Q: The target is an HNH nuclease domain-containing protein from Bacillota: MFDYYHRKWKKKQKHILRLDKYKDRVAAMYGRTEEATTVHHIYPAEEYPEYAWCDWNLISVSQGSHNKLENRKTGELTVLGRQLMDITIPGRDWRNKA

The starting antibody Fv, numbered sequentially along each chain, is: VH: QVQLVQSGAEVKKPGASVKVSCKASGYTITDYDYSWVRQAPGQGLEWMGVIRTAGNTLYAQKLQGRVTMTTDTSTSTAYMELRSLRSDDTAVYYCARGKGLTMDVWGQGTTVTVSS VL: DIQMTQSPSSLSASVGDRVTITCRASEDIYIALSWYQQKPGKAPKLLIYAADYLQTGVPSRFSGSGSGTDFTLTISSLQPEDFATYYCQQTPEGSTFGQGTKLEIK

This is the structural model for those sequences.
């Protein structure tokens, strides 16, 4: 189980939030401006531990968007979470696309 | 019964193009990514790129502009086309499936020979 | 691009020996490293992914270790069928293979 409470993860989470200017990047895909409060693993950390720390695999979201991407009880991706994973190619820098 | 079967050997002249097919069977092809890897005679493995069945691609920088990867989900087939062939493109070309860029099932390979 | 350097380029060993092959990445790749075996005339076969996860159907004498930049593939007791070339692969930024390590059985 990925340790979301570890100090290293807290530092990484702040780094990703700063990269995303504290904006919910999933909400932005739908034309909404929302504050991001957490970071979502696009490829789940339990299934893809090798990608758990990659910036391209980490996306800033609000709790509302996070709930739409991941089932809170099981940790499994929803249909929307899988759609986001499907458009994300490992190593492709989606943040720096002008 | 999971299987990738590639098209047969090709002999081409410099400047031509080649398109290699890779037919998948025994699984849901849209669950996986498809990488292409080539191996020149006596040489190591060279990753060429990857395609997801929705059409998103990432190509090796060396081949950017010369390679096109596509899929046809109705026939469960992945394709790789390499254009402007040179003699140093002579290699065995493999298709492989995976989740992420790790490749767990490979095709048998397709020999492409480029000679004048 | 991330370069992968394997060591040694080739080695010979006897059945029953413990064999180690190393792979070094030019940048920190965490554990995003896979190992493949290729026998002459055949497609590569996945052995290990995410540095130390054994692929289904691969004998337990194969193991992987490492994180960051330095990775090792170990065969604990070499068998005659382990004659092959071994490749490492980085997976977090496109992909790159090491140049290969040819293992010959005495």
């Amino acid at each position: 189980m990925f340790d979301y409470y570890h100090r290293k993860w807290k530092k990484k989470q702040k780094h990703i939030l700063r990269l995303d200017k504290y904006k919910d990047r999933v909400a932005a895909m739908y034309g909404r401006t929302e504050e991001a409060t957490t970071v979502h693993h696009i490829y789940p950390a339990e299934e893809y531990p090798e990608y758990a720390w990659c910036d391209w695999n980490l996306i800033s979201v609000s709790q509302g968007s996070h709930n739409k991407l991941e089932n809170r009880k099981t940790g499994e991706l929803t249909v929307l979470g899988r759609q986001l994973m499907d458009i994300t190619i490992p190593g492709r820098d989606w943040r720096n696309k002008a | 019964q999971v299987q990738l079967v590639q098209s047969g050997a090709e002999v081409k002249k410099p400047g031509a193009s080649v398109k290699v097919s890779c037919k998948a069977s025994g699984y849901t092809i849209t669950d996986y990514d498809y990488s292409w890897v080539r191996q020149a005679p006596g040489q190591g493995l060279e990753w060429m790129g990857v395609i997801r069945t929705a059409g998103n691609t990432l190509y090796a920088q060396k081949l950017q502009g010369r390679v096109t990867m596509t899929t046809d989900t109705s026939t469960s087939t992945a394709y790789m086309e390499l254009r402007s062939l040179r003699s140093d493109d002579t290699a065995v070309y493999y298709c492989a499936r995976g989740k992420g860029l790790t490749m767990d099932v490979w095709g048998q390979g397709t020999t492409v020979t480029v000679s004048s | 691009d991330i370069q992968m350097t394997q060591s040694p380029s080739s080695l010979s060993a006897s059945v029953g020996d413990r064999v180690t092959i190393t792979c070094r990445a030019s940048e920190d790749i965490y554990i995003a490293l896979s190992w493949y075996q290729q026998k002459p005339g055949k497609a590569p076969k996945l052995l290990i992914y995410a540095a130390d996860y054994l692929q289904t159907g691969v004998p337990s004498r194969f193991s992987g270790s490492g994180s960051g930049t330095d990775f090792t593939l170990t065969i604990s007791s070499l068998q005659p069928e382990d004659f092959a070339t071994y490749y490492c692969q980085q997976t977090p930024e496109g992909s790159t293979f090491g140049q290969g390590t040819k293992l010959e059985i005495k």

How does it sit?

A: The heavy chain meets target Tyr43, Tyr48, Tyr51 and the Met85 to Arg92 stretch. The light chain covers target Pro49, Glu50 and Trp53, and hydrogen-bonds to Trp56 and Gly91. All structures and binding effects here are predictions, so experiments might disagree.

Q: What do heavy-chain p.Thr57Gln, p.Lys99Asn and p.Gly100Arg do?

A: Thr57's backbone bonds to target Arg92, Lys99 rests against target Tyr48, and Gly100 grazes target Tyr48, Tyr51 and Pro90. Predicted affinity is much lower, and the variant cannot be placed reliably. Arginine may not fit where glycine sits.

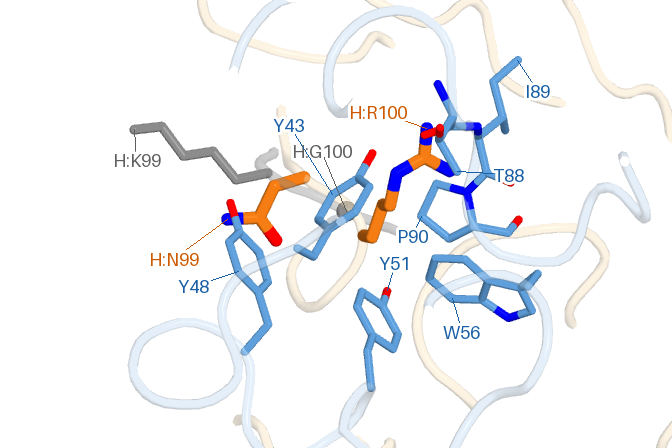
Heavy-chain p.Gly100Arg and p.Lys99Asn overlaid on the parent pose near target Tyr48, Tyr51 and Pro90, with old side chains gray, new orange and target blue. Throughout, dashed lines are the polar contacts of just the one model drawn; some don't hold up in repeat predictions, and the text doesn't count them.

Q: And heavy-chain p.Asp33Phe with light-chain p.Asp52Ser and p.Tyr53Arg?

A: Neither aspartate has a steady contact; Tyr53 touches target Pro49. This variant comes out ahead in the prediction and becomes the parent sequence. Phe33 packs against target Tyr43, Ile89 and Pro90, plausibly covering a hydrophobic patch. Arg53 keeps the tyrosine's contact, and Ser52 makes none.

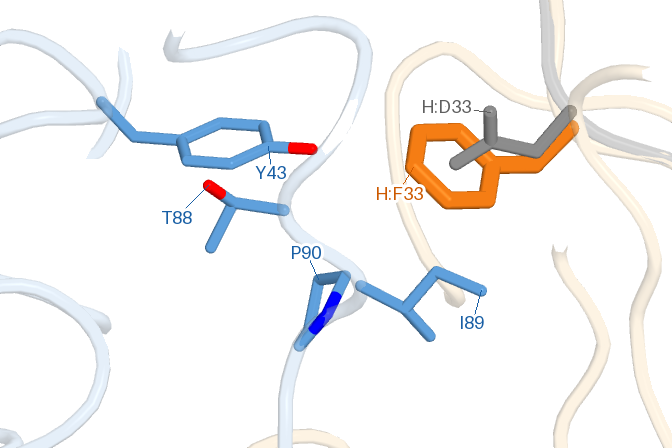
Heavy-chain p.Asp33Phe beside target Tyr43, Ile89 and Pro90.

Q: What about heavy-chain p.Arg52Lys with light-chain p.Pro92Ala?

A: Arg52 salt-bridges target Asp86; Pro92's backbone bonds to target Trp56 and Gly91. The pair is computed to be favorable and is carried forward. The bridge and Trp56 bond persist, while heavy-chain Val50 and Leu58 gain contacts with target Ile89 and Gly91, respectively, suggesting a closer fit.

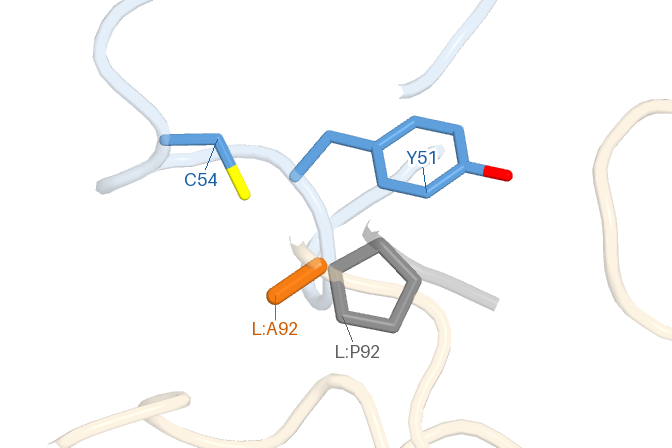
Light-chain p.Pro92Ala near target Tyr51 and Cys54.

Q: How do heavy-chain p.Asn56Ser and p.Leu58Asp fare with light-chain p.Tyr30Pro?

A: Asn56 only skims the target, Leu58 touches target Gly91, and Tyr30 meets target Trp53. Predicted affinity is lower. Asp58 salt-bridges target Arg92, but heavy-chain Lys52 loses its bridge and Thr57 its backbone bond, perhaps outweighing that gain.

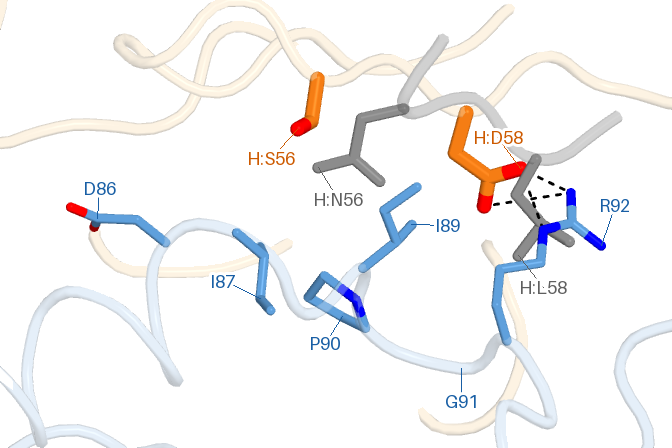
Heavy-chain p.Leu58Asp and p.Asn56Ser near target Asp86, Ile89 and Arg92.

Q: What follows from heavy-chain p.Ile29Phe and p.Leu58Tyr with light-chain p.Thr91Pro?

A: Ile29 has no steady contact, Leu58 touches target Gly91, and Thr91 brushes target Tyr51. This is a better predicted binder and the new parent sequence. Tyr58 spans target Ile89, Gly91 and Arg92 and bonds to Gly91's backbone, while Pro91's backbone bonds to target Tyr51. Either could explain the gain; Phe29 stays off the interface.

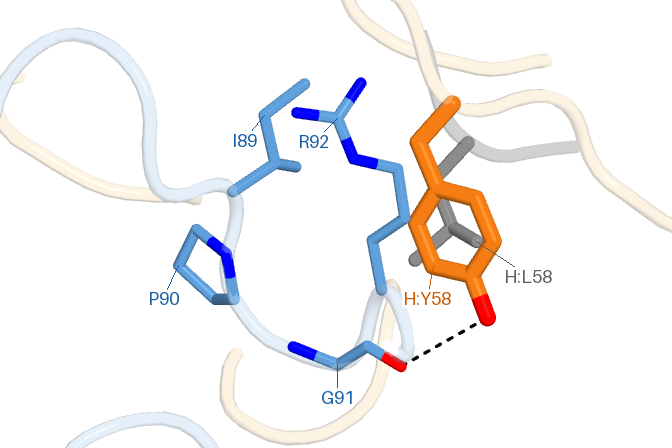
Heavy-chain p.Leu58Tyr beside target Ile89, Gly91 and Arg92.

Q: And heavy-chain p.Lys52Asn and p.Tyr58Asn with light-chain p.Pro91Ser?

A: Lys52 pairs with target Asp86, and Tyr58 and Pro91 make the contacts just described. The variant falls behind in the prediction. Both asparagines bond to target backbone, but probably cannot make up for the lost salt bridge and bond to target Tyr51.

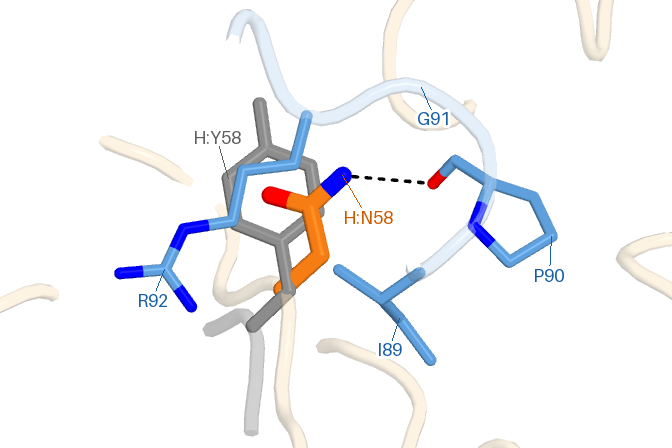
Heavy-chain p.Tyr58Asn beside target Ile89, Pro90 and Arg92.

Q: What about heavy-chain p.Phe33Ile with light-chain p.Ala92Pro?

A: Phe33 covers target Tyr43 and Ile89; Ala92 engages target Tyr51, Trp56 and Gly91. Predicted affinity is far lower. Ile33 reaches only target Pro90, and Pro92 meets target Cys54 and Trp56 but loses Tyr51 and Gly91. Both sets of losses may matter.

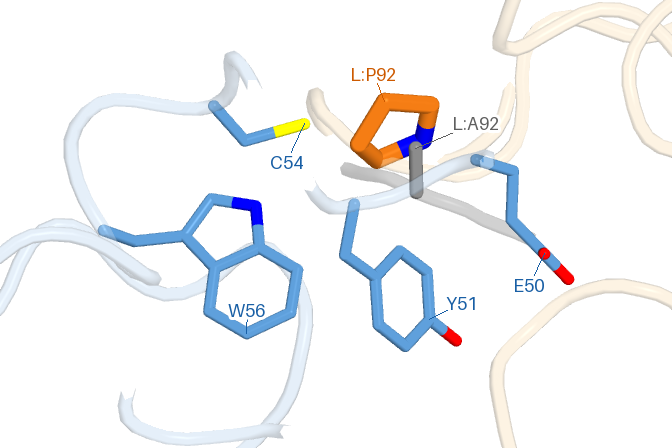
Light-chain p.Ala92Pro among target Tyr51, Cys54 and Trp56.

Q: How about heavy-chain p.Tyr58Trp and p.Lys99Tyr with light-chain p.Ile31Phe?

A: Tyr58 bonds to target Gly91, Lys99 touches target Tyr48, and Ile31 lies against target Pro49 and Glu50. The set is computed to be strongly unfavorable. Tyr99 adds contact with target Glu47, but Trp58 packs without the hydrogen bond and Phe31 moves to target Trp53. Extra aromatic surface apparently cannot replace the original fit.

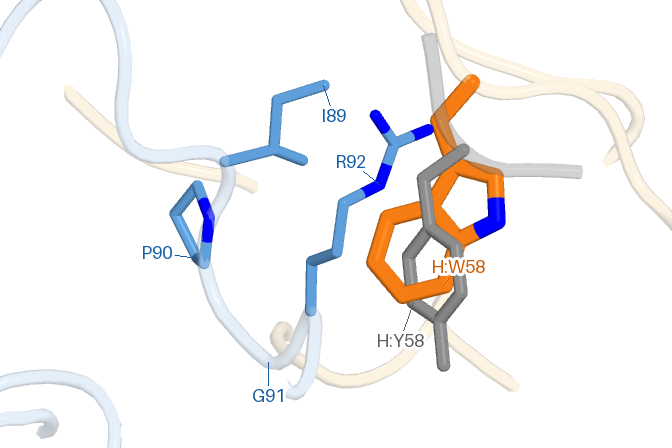
Heavy-chain p.Tyr58Trp beside target Ile89, Gly91 and Arg92.

Q: And light-chain p.Ile31Tyr with p.Gly94Trp?

A: Ile31 contacts target Pro49 and Glu50; Gly94 bonds backbone to backbone with target Pro90. This is a much poorer predicted binder. Tyr31 shifts to target Trp53 and Trp94 holds no steady contact, suggesting that bulk suits these sites badly.

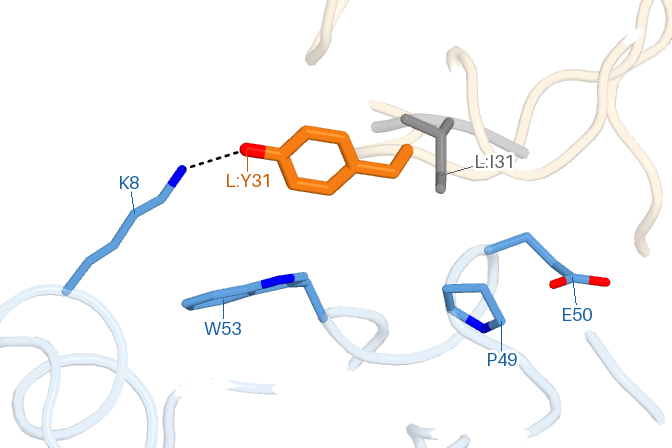
Light-chain p.Ile31Tyr near target Pro49, Glu50 and Trp53.

Q: What do heavy-chain p.Lys52Asn and p.Asn56Leu do with light-chain p.Ala92Pro?

A: Lys52 bridges to target Asp86, Asn56 now bonds to target Arg92 and Asp86's backbone, and Ala92 engages target Tyr51, Trp56 and Gly91. The prediction puts this variant far behind, with no dependable placement. Leucine's side chain cannot hydrogen-bond, which may contribute.

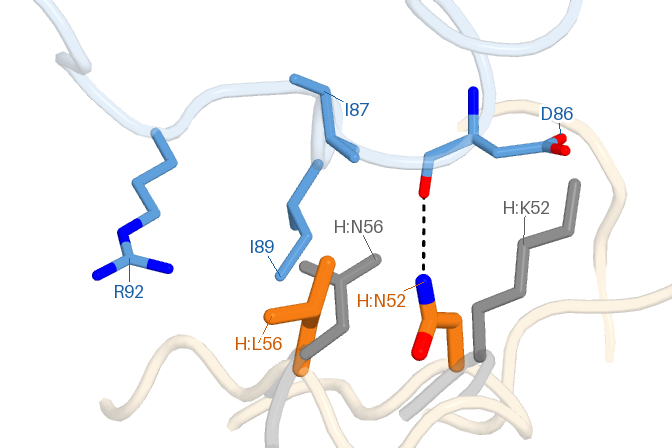
Heavy-chain p.Asn56Leu and p.Lys52Asn near target Asp86 and Arg92.

Q: What about heavy-chain p.Phe33Ala with light-chain p.Pro91His and p.Glu93Arg?

A: Phe33 covers target Tyr43 and Ile89, Pro91 bonds to target Tyr51, and Glu93 makes only glancing contacts. Predicted affinity is much lower. His91 still bonds to target Tyr51 and Arg93 stays marginal, but Ala33 loses contact, so the missing ring is a plausible cause.

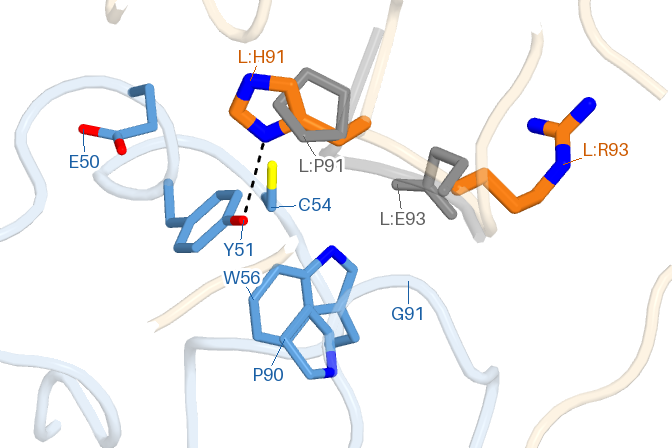
Light-chain p.Pro91His and p.Glu93Arg near target Tyr51 and Gly91.

Q: And heavy-chain p.Phe33Met and p.Asn56His with light-chain p.Ile31Asn?

A: Phe33 meets target Tyr43 and Ile89, Asn56 bonds to target Asp86 and Arg92, and Ile31 touches target Pro49 and Glu50. The mutations are computed to be unfavorable. Met33 lies against target Tyr43 and Pro90, and Asn31 bonds to target Pro49's backbone. His56 keeps only target Ile89, so lost hydrogen bonds may contribute.

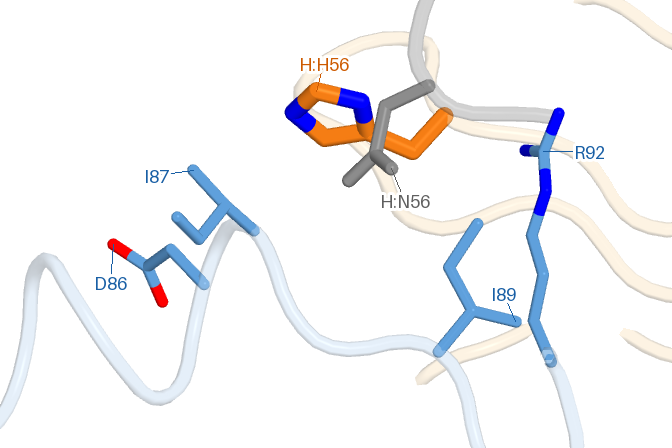
Heavy-chain p.Asn56His near target Asp86, Ile89 and Arg92.

Q: How do heavy-chain p.Phe33Asp and p.Leu101Glu fare with light-chain p.Ala50Glu?

A: Phe33 covers its patch, Leu101 engages target Tyr51 and Pro90, and Ala50 touches target Glu50. The variant is a far poorer predicted binder, and its position is uncertain. Negative charges probably suit neither the hydrophobic surface nor the neighboring glutamate.

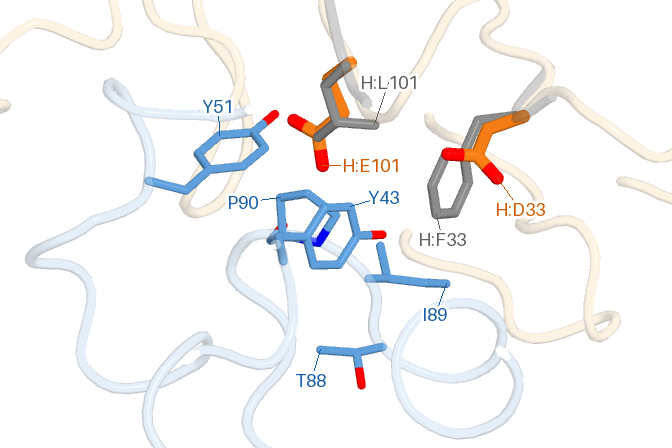
Heavy-chain p.Leu101Glu and p.Phe33Asp overlaid on the parent pose near target Tyr43, Tyr51 and Pro90.

Q: What about heavy-chain p.Phe33Val and p.Tyr58Phe with light-chain p.Ile31Tyr?

A: Phe33 and Tyr58 share target Ile89, and Ile31 meets target Pro49 and Glu50. Predicted affinity is lower. The pose shifts: Val33 loses contact, Phe58 lacks the bond to target Gly91, and Tyr31 turns to target Trp53. The missing hydroxyl may matter, though its effect is not isolated.

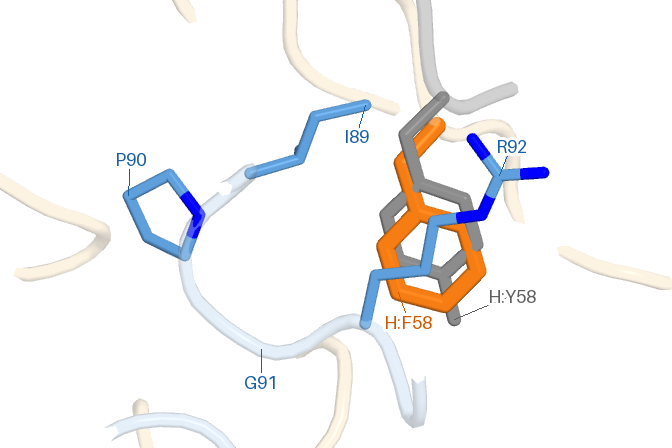
Heavy-chain p.Tyr58Phe beside target Ile89, Gly91 and Arg92.

Q: And light-chain p.Tyr30Gly, p.Pro91Phe and p.Glu93Gln?

A: Tyr30 lies against target Glu50 and Trp53, Pro91 bonds to target Tyr51, and Glu93 is peripheral. This comes out far behind in the prediction. Gly30 and Gln93 hardly reach the target, and Phe91 contacts target Glu50 and Tyr51 without the bond. Losing that bond and Tyr30's ring probably outweighs the new packing.

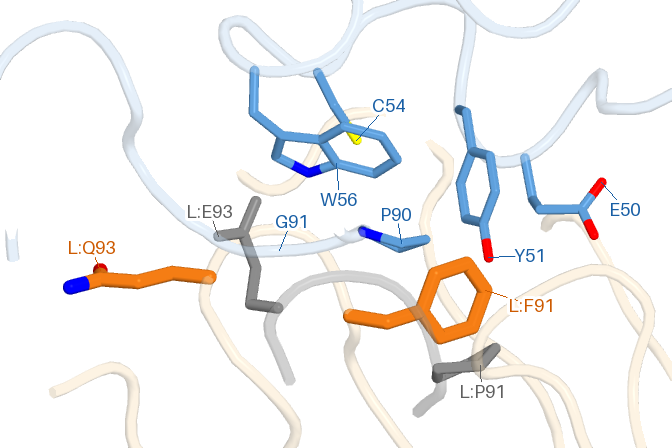
Light-chain p.Pro91Phe and p.Glu93Gln near target Glu50, Tyr51 and Gly91.

Q: What does heavy-chain p.Asn56Leu do with light-chain p.Arg53Tyr and p.Ala92Pro?

A: Asn56 bonds to target Asp86 and Arg92, Arg53 touches target Pro49, and Ala92 engages target Tyr51, Trp56 and Gly91. Predicted affinity is far lower. No reliable pose emerges, so contacts cannot explain it, though the earlier variant pairing Leu56 with Pro92 behaves likewise.

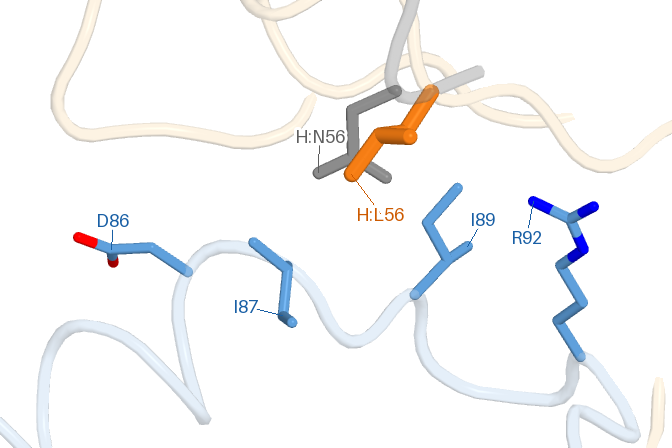
Heavy-chain p.Asn56Leu near target Asp86, Ile87 and Arg92.

Q: Which design is best overall?

A: The one combining heavy-chain p.Ile29Phe, p.Asp33Phe, p.Arg52Lys and p.Leu58Tyr with light-chain p.Asp52Ser, p.Tyr53Arg, p.Thr91Pro and p.Pro92Ala. It is a far better predicted binder than the start, with a confidently modelled interface: VH: QVQLVQSGAEVKKPGASVKVSCKASGYTFTDYFYSWVRQAPGQGLEWMGVIKTAGNTYYAQKLQGRVTMTTDTSTSTAYMELRSLRSDDTAVYYCARGKGLTMDVWGQGTTVTVSS VL: DIQMTQSPSSLSASVGDRVTITCRASEDIYIALSWYQQKPGKAPKLLIYAASRLQTGVPSRFSGSGSGTDFTLTISSLQPEDFATYYCQQPAEGSTFGQGTKLEIK

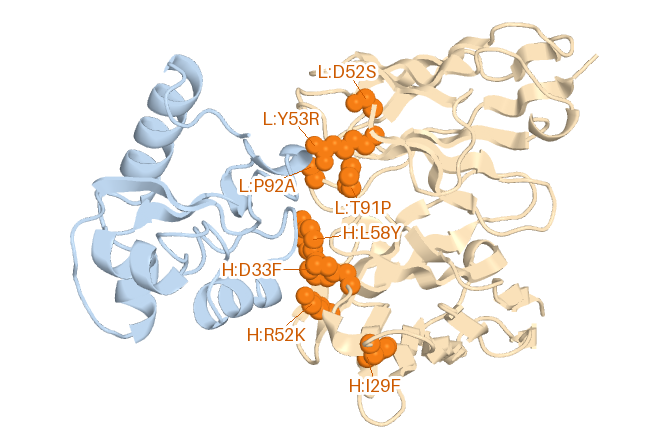
The final complex, with the target pale blue, the binder pale orange and side chains that differ from the start as orange spheres.

Q: What does this target want from a binder?

A: Mutations come in groups here, so individual preferences are inferences. On the heavy chain, the predictions favor aromatic Phe33 against target Tyr43 and Ile89, positive Lys52 beside target Asp86, and hydrophobic Leu101 on target Pro90. They also favor side chains that both pack and hydrogen-bond, heavy-chain Asn56 and Tyr58, along target Asp86 to Arg92.

On the light chain, they favor aromatic Tyr30 on target Trp53 and aliphatic Ile31 on target Pro49 and Glu50. Compact light-chain Pro91, Ala92 and Gly94 supply backbone bonds to target Tyr51, Trp56, Pro90 and Gly91.

They disfavor rings at light-chain 31, bulk at light-chain 91 and 94, proline at light-chain 92, leucine at heavy-chain 56, and small or acidic replacements for the residues covering the target's hydrophobic patch.